The target is a TfoX/Sxy family protein from Burkholderiaceae.

Target sequence: MTKRTPDPLIQHVLELMAPLATRVGPLTAKRMFGGHGLFYDGLMFGLVSDGQLYFKCDAATRAIFEAAGAQPFRYAKAQREVVMASYWSAPESCLEDAAQMAAWAQRAVEAALRLANAEVRTRRRVSRTAVDGVCSHGPPD

Starting nanobody, numbered sequentially along the chain: QVQLVESGGGLVQVGGSLRLSCVVSGSISIPLVMGWYRQAPGKRREMVADISILGTTNYAGSVKGRFTISRDNAKKTSYLQMNNVKPEDTGVYYCRLDSFGEYWGQGTQVTVSS

Modelled complex:
Amino acid sequence: MTKRTPDPLIQHVLELMAPLATRVGPLTAKRMFGGHGLFYDGLMFGLVSDGQLYFKCDAATRAIFEAAGAQPFRYAKAQREVVMASYWSAPESCLEDAAQMAAWAQRAVEAALRLANAEVRTRRRVSRTAVDGVCSHGPPD
Amino acid sequence: QVQLVESGGGLVQVGGSLRLSCVVSGSISIPLVMGWYRQAPGKRREMVADISILGTTNYAGSVKGRFTISRDNAKKTSYLQMNNVKPEDTGVYYCRLDSFGEYWGQGTQVTVSS
């Protein structure tokens, strides 16, 4: 990446979400994974990379993403490909329709909240029952 | 669909207390920002308090220190504890939900009598 061109997709996504930011709380973007992560109140729920928007996906929403033909996010790290199974491509309709963007963003934030909550409960149960760890669906590092 | 149902409104004496409740039901499984607005006769609807899913609260200056907003995430419910009420607190109180969409309850009347 010898010359960085502004990513017009992140600007477009933020513009579509801007009216919602004043209503749903702090909505921020942070550089990561060669693109930008999308955060609600410090909780990551989406990302933009290589001209594609991805949303957080969990077991409760997996079928919706699959029916839309979504694909999991992949990126290169340390000379290997990493698949982030908790992030799946957003339908193109999200970029063309603010109501669709709102609906999918809501699903993504709900998935992110469920996964964060399950991680907290699993850690408490492991301390009591010695159950082996449950994989976090957060971004790998 | 999404429905917001308020309860707990009514008559309260100056200096008294009242607790409002709002339950969210329908297609939103995790309400993000729950809040309360109010409208006095002849005035515009104004923000009173809100609370995020992570517990961050905001209050209008006129109620800060007297009103407390809280939420029960398991019940998808917000609460507005109104203490030391004043005649200026009289109005219709509306539950509001912001969850990548804007939703309103029908309102509940609060009347502060002297």

Every structure and outcome described here is a model's prediction, and none has been checked by experiment.

Thr56Glu/Phe100Tyr is strongly disfavored by the calculation, which cannot place the variant reliably on the target. The binder's Phe100, in CDR3, lies against the target's Leu20, Val24, Ala102, Ala105, Gln106 and Val109, a largely nonpolar patch that may not accommodate a hydroxyl. Thr56, in CDR2, grazes the target's Asp41, which could repel a glutamate. The starting sequence remains the working design.

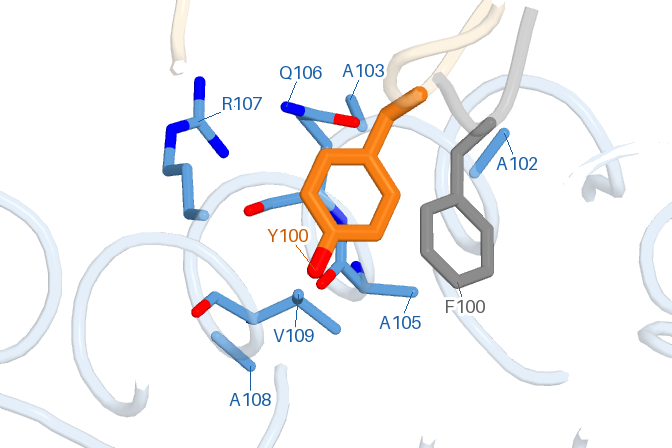
Phe100Tyr overlaid on the earlier pose near Ala102, Gln106 and Val109, with the old side chain gray, the new one orange and target residues blue. These views use one predicted model apiece and draw its polar contacts as dashes; some don't hold up in repeat predictions, and the text doesn't count them.

Ser29Leu/Phe100Val gives a large predicted loss, again without a dependable docking, and is dropped. Leucine cannot make the side-chain hydrogen bond that Ser29, in CDR1, offers the target's Glu110, and valine would fill less of the patch under Phe100. Either mutation could be responsible.

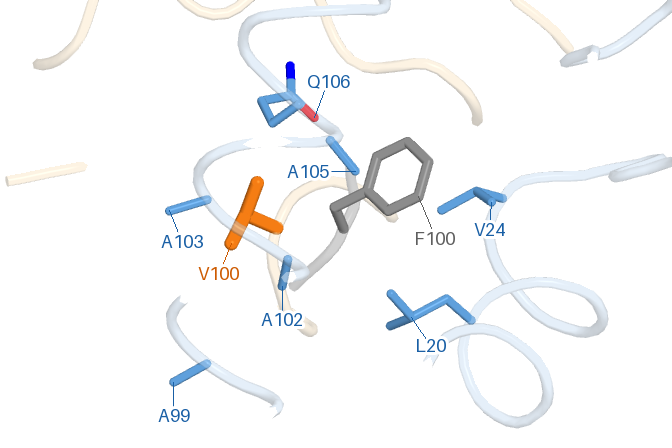
Phe100Val overlaid on the earlier pose, with the target's Leu20, Val24, Ala102 and Gln106.

Ser52Asn/Asn58Val is a better predicted binder and becomes the working design. In CDR2, Ser52 only brushes the target's Tyr40 and Asp41, whereas the longer asparagine hydrogen-bonds to Asp41 and the Val24 backbone while resting against Val24. Position 58 goes from no lasting contact to meeting Val24 too. The pair seems to suit a target loop that offers both polar partners and a nonpolar side chain. The binder also shifts: its Leu54 reaches the target's Leu43 and its Phe100 reaches Ala103, while its Ile30 side chain leaves Glu110 and Leu113 and its Asp98 leaves Arg23.

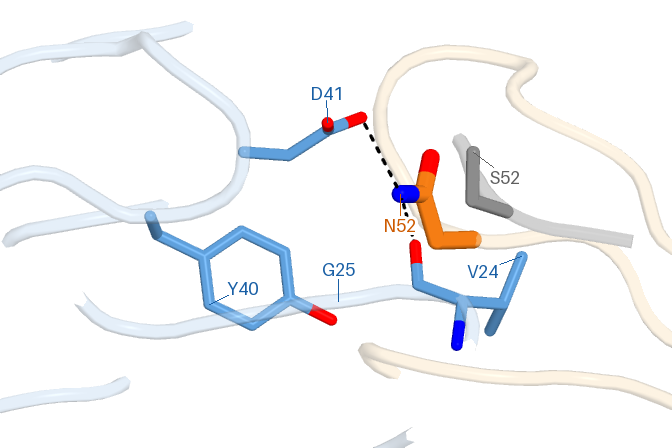
Ser52Asn with the target's Val24, Gly25, Tyr40 and Asp41.

With Val33Tyr, computed binding goes down sharply, so valine stays. This CDR1 valine sits against the target's Val24, but tyrosine merely skims Arg23, probably because the ring is too large for the space. The binder moves, its Ile30 regaining the target's Glu110 and Leu113. However, its Thr56 loses a hydrogen bond to Asp41, the Leu43 and Ala103 contacts go, and its Arg96 comes near the target's like-charged Arg23.

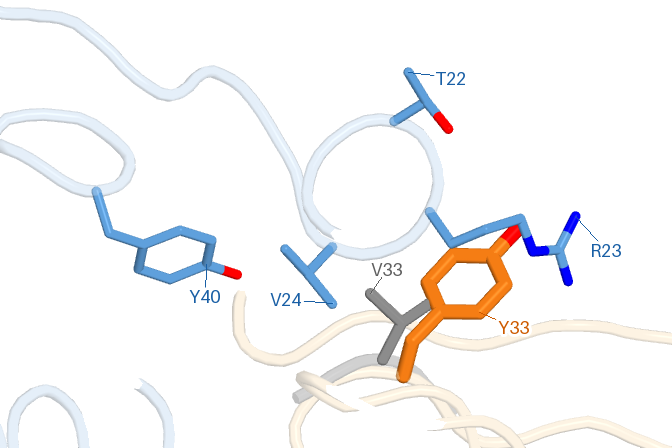
Val33Tyr with the target's Thr22, Arg23, Val24 and Tyr40.

Val33Leu/Phe100Tyr is predicted to weaken binding greatly and is set aside, with no trustworthy pose. Leucine may crowd the target's Val24, although it is nonpolar like the valine it replaces. Tyrosine adds a hydroxyl to a ring that now lies along the target helix at Ala102, Ala103 and Gln106.

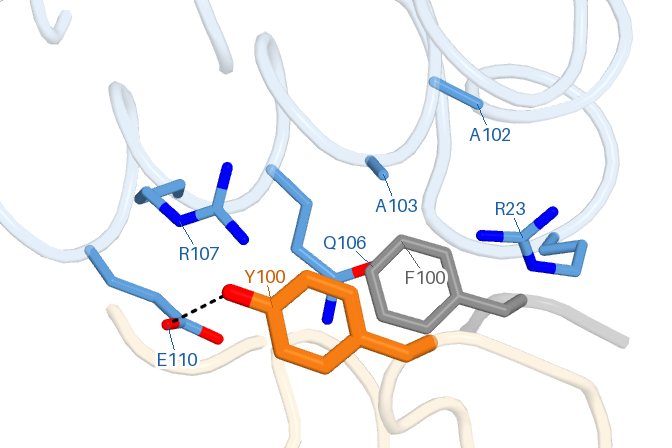
Phe100Tyr with the target's Ala102, Ala103, Gln106 and Arg107.

Phe100Val on its own is favored by the calculation and joins the working design. The contacts do not explain this, since valine gives up the ring's contacts with the target's Ala102 and Ala103 and only grazes Gln106. The ring is evidently dispensable in this pose. The earlier loss with this mutation may therefore reflect Ser29Leu, or the different pose before CDR2 changed.

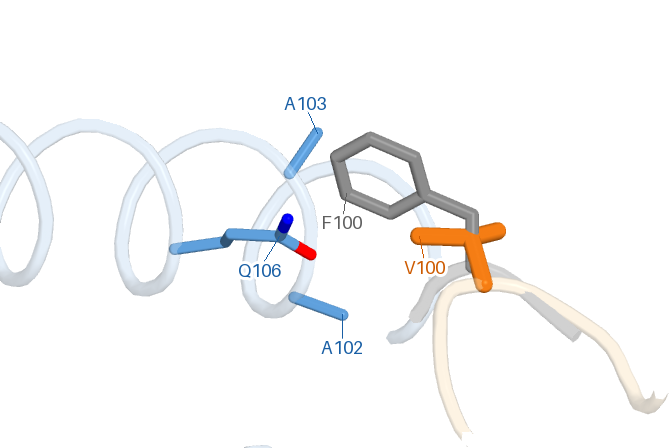
Phe100Val with the target's Ala102, Ala103 and Gln106.

Val33Gly/Ile53Asp is a much poorer predicted binder, cannot be docked with confidence and is discarded. Glycine removes the side chain that meets the target's Val24. Aspartate puts a charge where the CDR2 isoleucine touches the target's Leu113, not far from the acidic Glu110. Both mutations plausibly give up nonpolar contact.

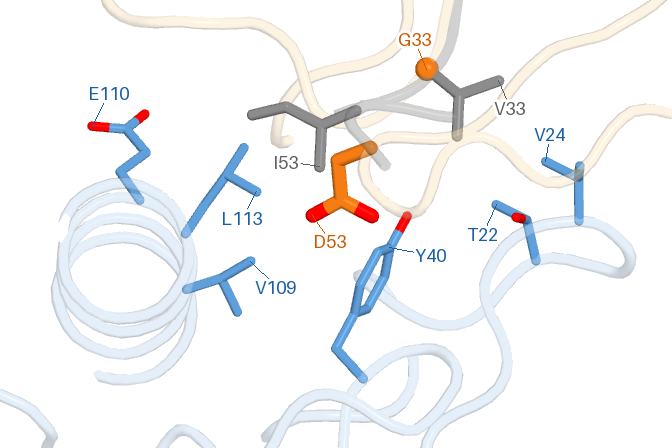
Val33Gly/Ile53Asp overlaid on the earlier pose, with the target's Val24, Tyr40, Glu110 and Leu113.

Ile30Gln/Asn52Ile brings a steep predicted loss and an uncertain pose, leaving the working design unchanged. Ile30 bonds to the target's Gln106 through its backbone, which glutamine could in principle also do. The more evident cost is at position 52, where isoleucine has no amide to bond with the target's Asp41 and Val24 backbone, though that mutation is not tested alone.

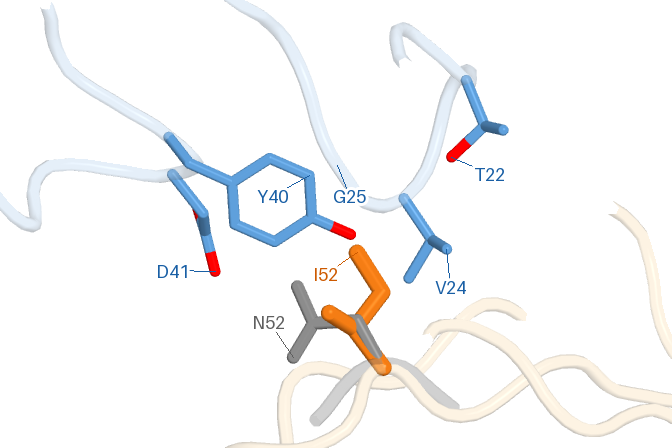
Asn52Ile overlaid on the earlier pose, with the target's Val24, Gly25, Tyr40 and Asp41.

Leu54Ile/Ser99Gly is predicted to strengthen binding and is carried forward. In CDR2, isoleucine keeps the leucine's contact with the target's Leu43 but no longer presses on the charged Asp41. In CDR3, Ser99 has only a glancing contact with the target's Gln106, whereas Gly99 forms a backbone-to-backbone hydrogen bond with Leu20. Glycine's flexibility and lack of a side chain may allow this closer approach. The binder's Val33 and Asp98 also gain the target's Thr22, and its Ile53 gains Tyr40. The two mutations share the credit.

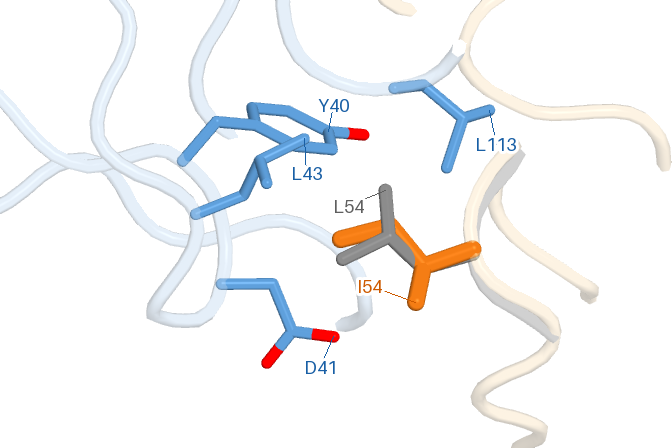
Leu54Ile with the target's Tyr40, Asp41, Leu43 and Leu113.

Pro31Gln sends computed binding far down, with no reliable placement, and proline is retained. Its faint contact with the target's Gln106 hardly accounts for this. Proline restricts the backbone, so it may hold CDR1 in the shape that presents the neighboring Ile30 and Leu32 to the target.

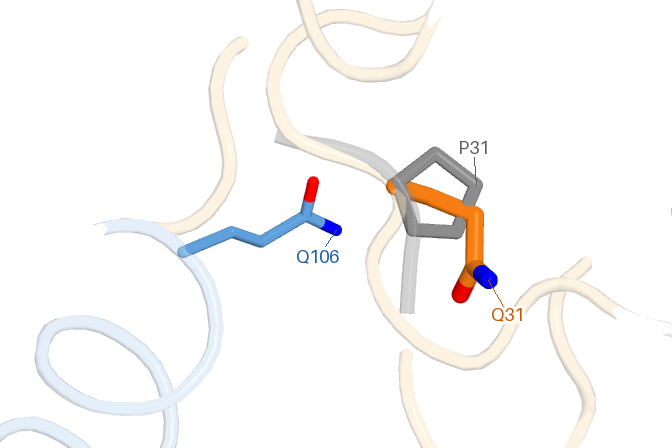
Pro31Gln overlaid on the earlier pose beside the target's Gln106.

Asn52Asp/Ile53Phe is heavily disfavored by the calculation and is not kept. The pose is uncertain, but the chemistry suggests two problems. Aspartate cannot donate hydrogen bonds as asparagine does, and would face the negative charge of the target's Asp41. Phenylalanine may be too bulky where Ile53 fits against the target's Tyr40 and Leu113.

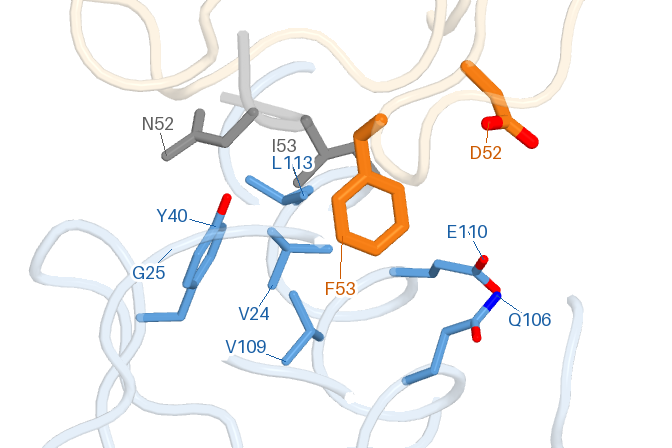
Asn52Asp/Ile53Phe with the target's Val24, Tyr40, Glu110 and Leu113.

Asn52Tyr/Thr56Ser is a far poorer predicted binder, with no settled pose, and is also dropped. A tyrosine ring is unlikely to reproduce the compact amide's bonds to the target's Val24 backbone and Asp41. Serine retains the hydroxyl with which Thr56 bonds to Asp41, but lacks the methyl group that probably supplies its contact with Val24.

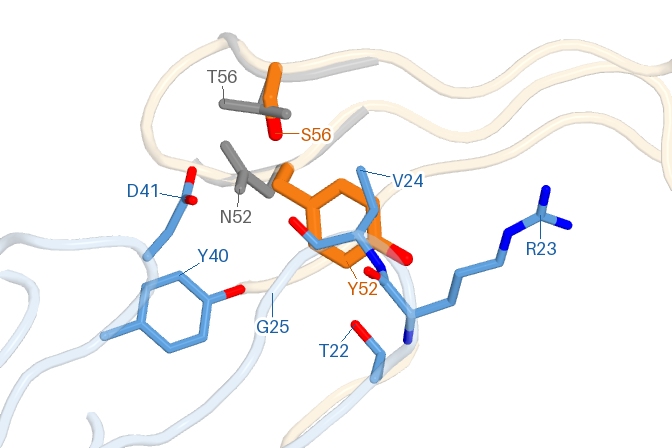
Asn52Tyr/Thr56Ser overlaid on the earlier pose, with the target's Val24, Gly25, Tyr40 and Asp41.

Val58Asn/Val100Phe, which restores two starting residues, gives a large predicted loss and no credible docking, so both valines stay. Asparagine is a more polar partner for the target's Val24. Val100 now rests on the target's Leu20, and with Gly99 bonded to that same residue there may be little room for a ring.

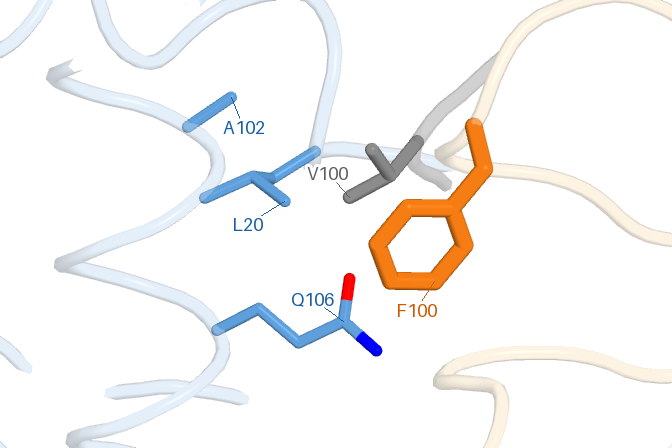
Val100Phe overlaid on the earlier pose, with the target's Leu20, Ala102 and Gln106.

For Ile30Ala/Ile53Thr, computed binding falls a long way and the pose is unresolved, so the working design stands. Alanine could still offer the backbone that Ile30 uses to bond with the target's Gln106 and Glu110, but might support the loop less well. Threonine keeps the branching of Ile53 while presenting a smaller, more polar surface to the target's Tyr40 and Leu113.

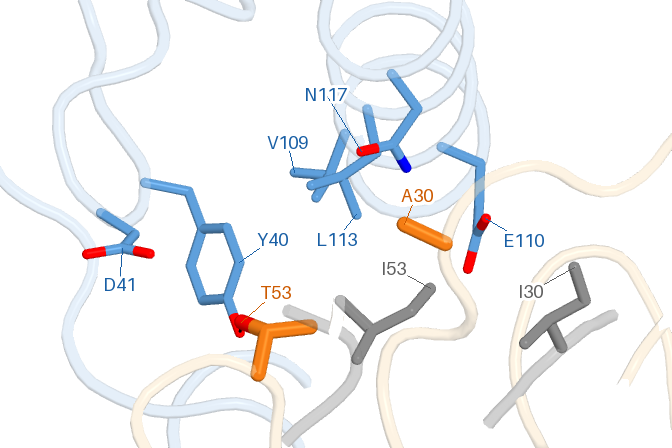
Ile30Ala/Ile53Thr with the target's Tyr40, Val109, Glu110 and Leu113.

Ile30Val/Val33Leu is predicted to weaken binding severely and is rejected. The binder shifts, and neither new residue holds a contact. Position 30 loses its backbone bonds to the target's Gln106 and Glu110, and position 33 leaves Thr22 and Val24. The Gly99 bond to the target's Leu20 also goes, as do the contacts of Asn52 with Tyr40 and Asp98 with Thr22. That such mild substitutions do so much suggests a close steric fit in CDR1.

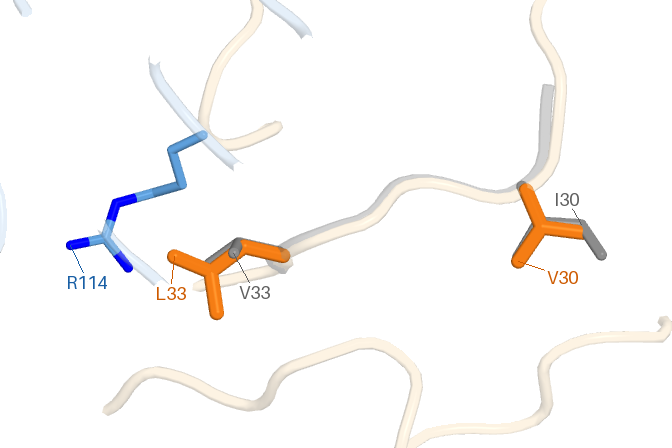
Ile30Val/Val33Leu with the old binder overlaid on the new pose, near the target's Arg114.

Pro31Ile/Gly99Leu is a much poorer predicted binder and goes no further. Ile31 loses even the proline's light touch on the target's Gln106. Leu99 gives up the backbone bond to the target's Leu20 and meets Tyr75 instead, in a shifted pose. The binder's Ile30, Val33 and Asp50 lose their hold on Gln106, Thr22 and Val24, respectively. Both mutations replace residues with unusual backbone preferences, which may reshape the two loops.

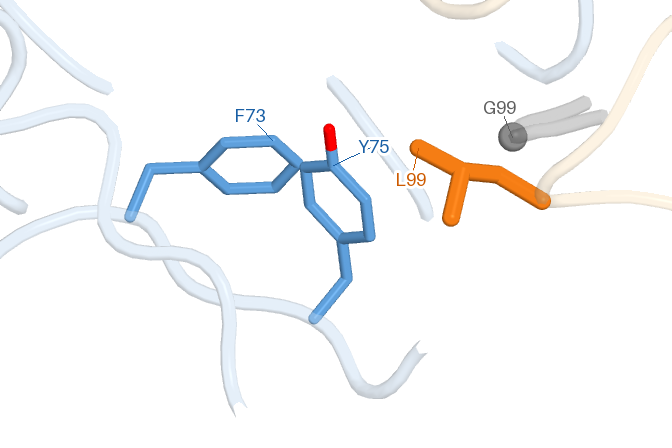
Gly99Leu with the old binder overlaid on the new pose, near the target's Phe73 and Tyr75.

The calculation strongly disfavors Asp50Ser/Ile53Glu and finds no convincing pose, so neither mutation is adopted. Serine shortens a CDR2 side chain that touches the target's Val24. Glutamate replaces the nonpolar contact of Ile53 with the target's Tyr40 and Leu113, and brings negative charge to a region flanked by Asp41 and Glu110.

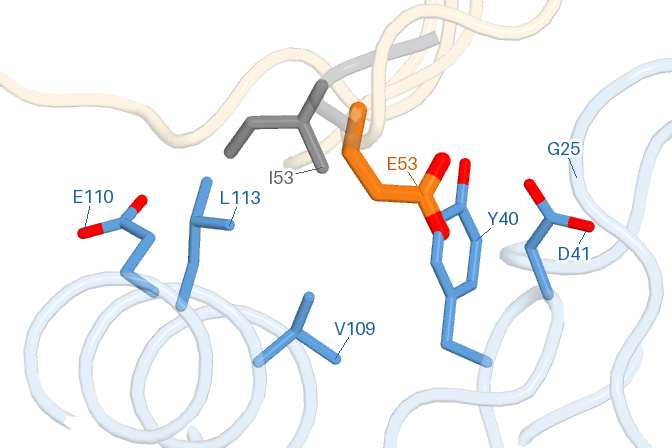
Ile53Glu overlaid on the earlier pose, with the target's Tyr40, Asp41, Glu110 and Leu113.

Leu32Ile produces a large predicted loss, with no dependable pose, and leucine is kept. Leu32, in CDR1, nestles among the target's Leu20, Tyr40, Gln106 and Val109. Isoleucine has the same size and similar hydrophobicity but branches nearer the backbone, so shape is the likely difference.

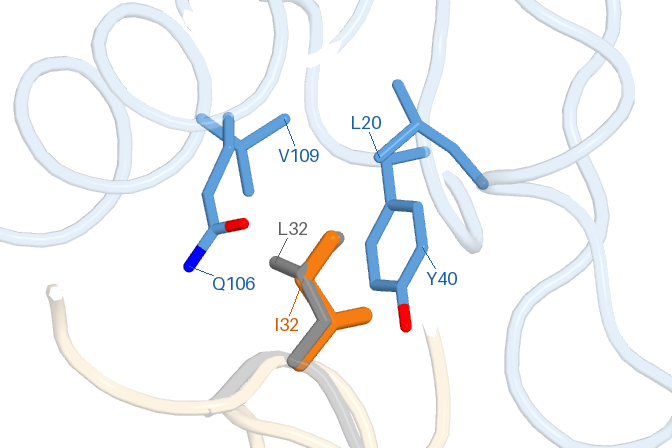
Leu32Ile overlaid on the earlier pose, with the target's Leu20, Tyr40, Gln106 and Val109.

The best design carries Ser52Asn/Leu54Ile/Asn58Val/Ser99Gly/Phe100Val. It is a far better predicted binder than the start, and its interface is modelled with confidence.

Final sequence: QVQLVESGGGLVQVGGSLRLSCVVSGSISIPLVMGWYRQAPGKRREMVADINIIGTTVYAGSVKGRFTISRDNAKKTSYLQMNNVKPEDTGVYYCRLDGVGEYWGQGTQVTVSS

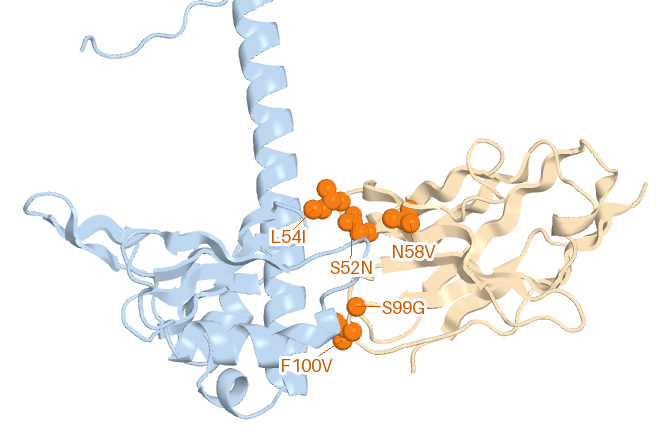
The final complex, with the target pale blue, the binder pale orange and the side chains that differ from the start as orange spheres.

The predictions favor a binder that surrounds the target's Val24 with compact side chains and gives the adjacent polar groups hydrogen-bond partners. Val33, Asp50, Thr56 and Val58 all meet Val24. Asn52 supplies a neutral amide for its backbone and for the target's Asp41, which also bonds to Thr56. Next to these, the favored designs keep aliphatic residues at binder positions 53 and 54, against the target's Tyr40, Leu113 and Leu43.

In CDR1, the predictions favor the starting residues: Ser29 and the Ile30 backbone bonding to the target's Glu110 and Gln106, proline at 31, and leucine at 32 against Leu20, Tyr40 and Val109. In CDR3, they favor small residues beside the target's Leu20, with glycine at 99 for the backbone bond and valine at 100.

The clearest things to avoid, each disfavored as a single mutation, are glutamine at 31, isoleucine at 32 and tyrosine at 33. Evidence from paired mutations is less direct, but argues against acidic or bulky residues at 52, charged, polar or aromatic residues at 53, and a return to an aromatic ring at 100.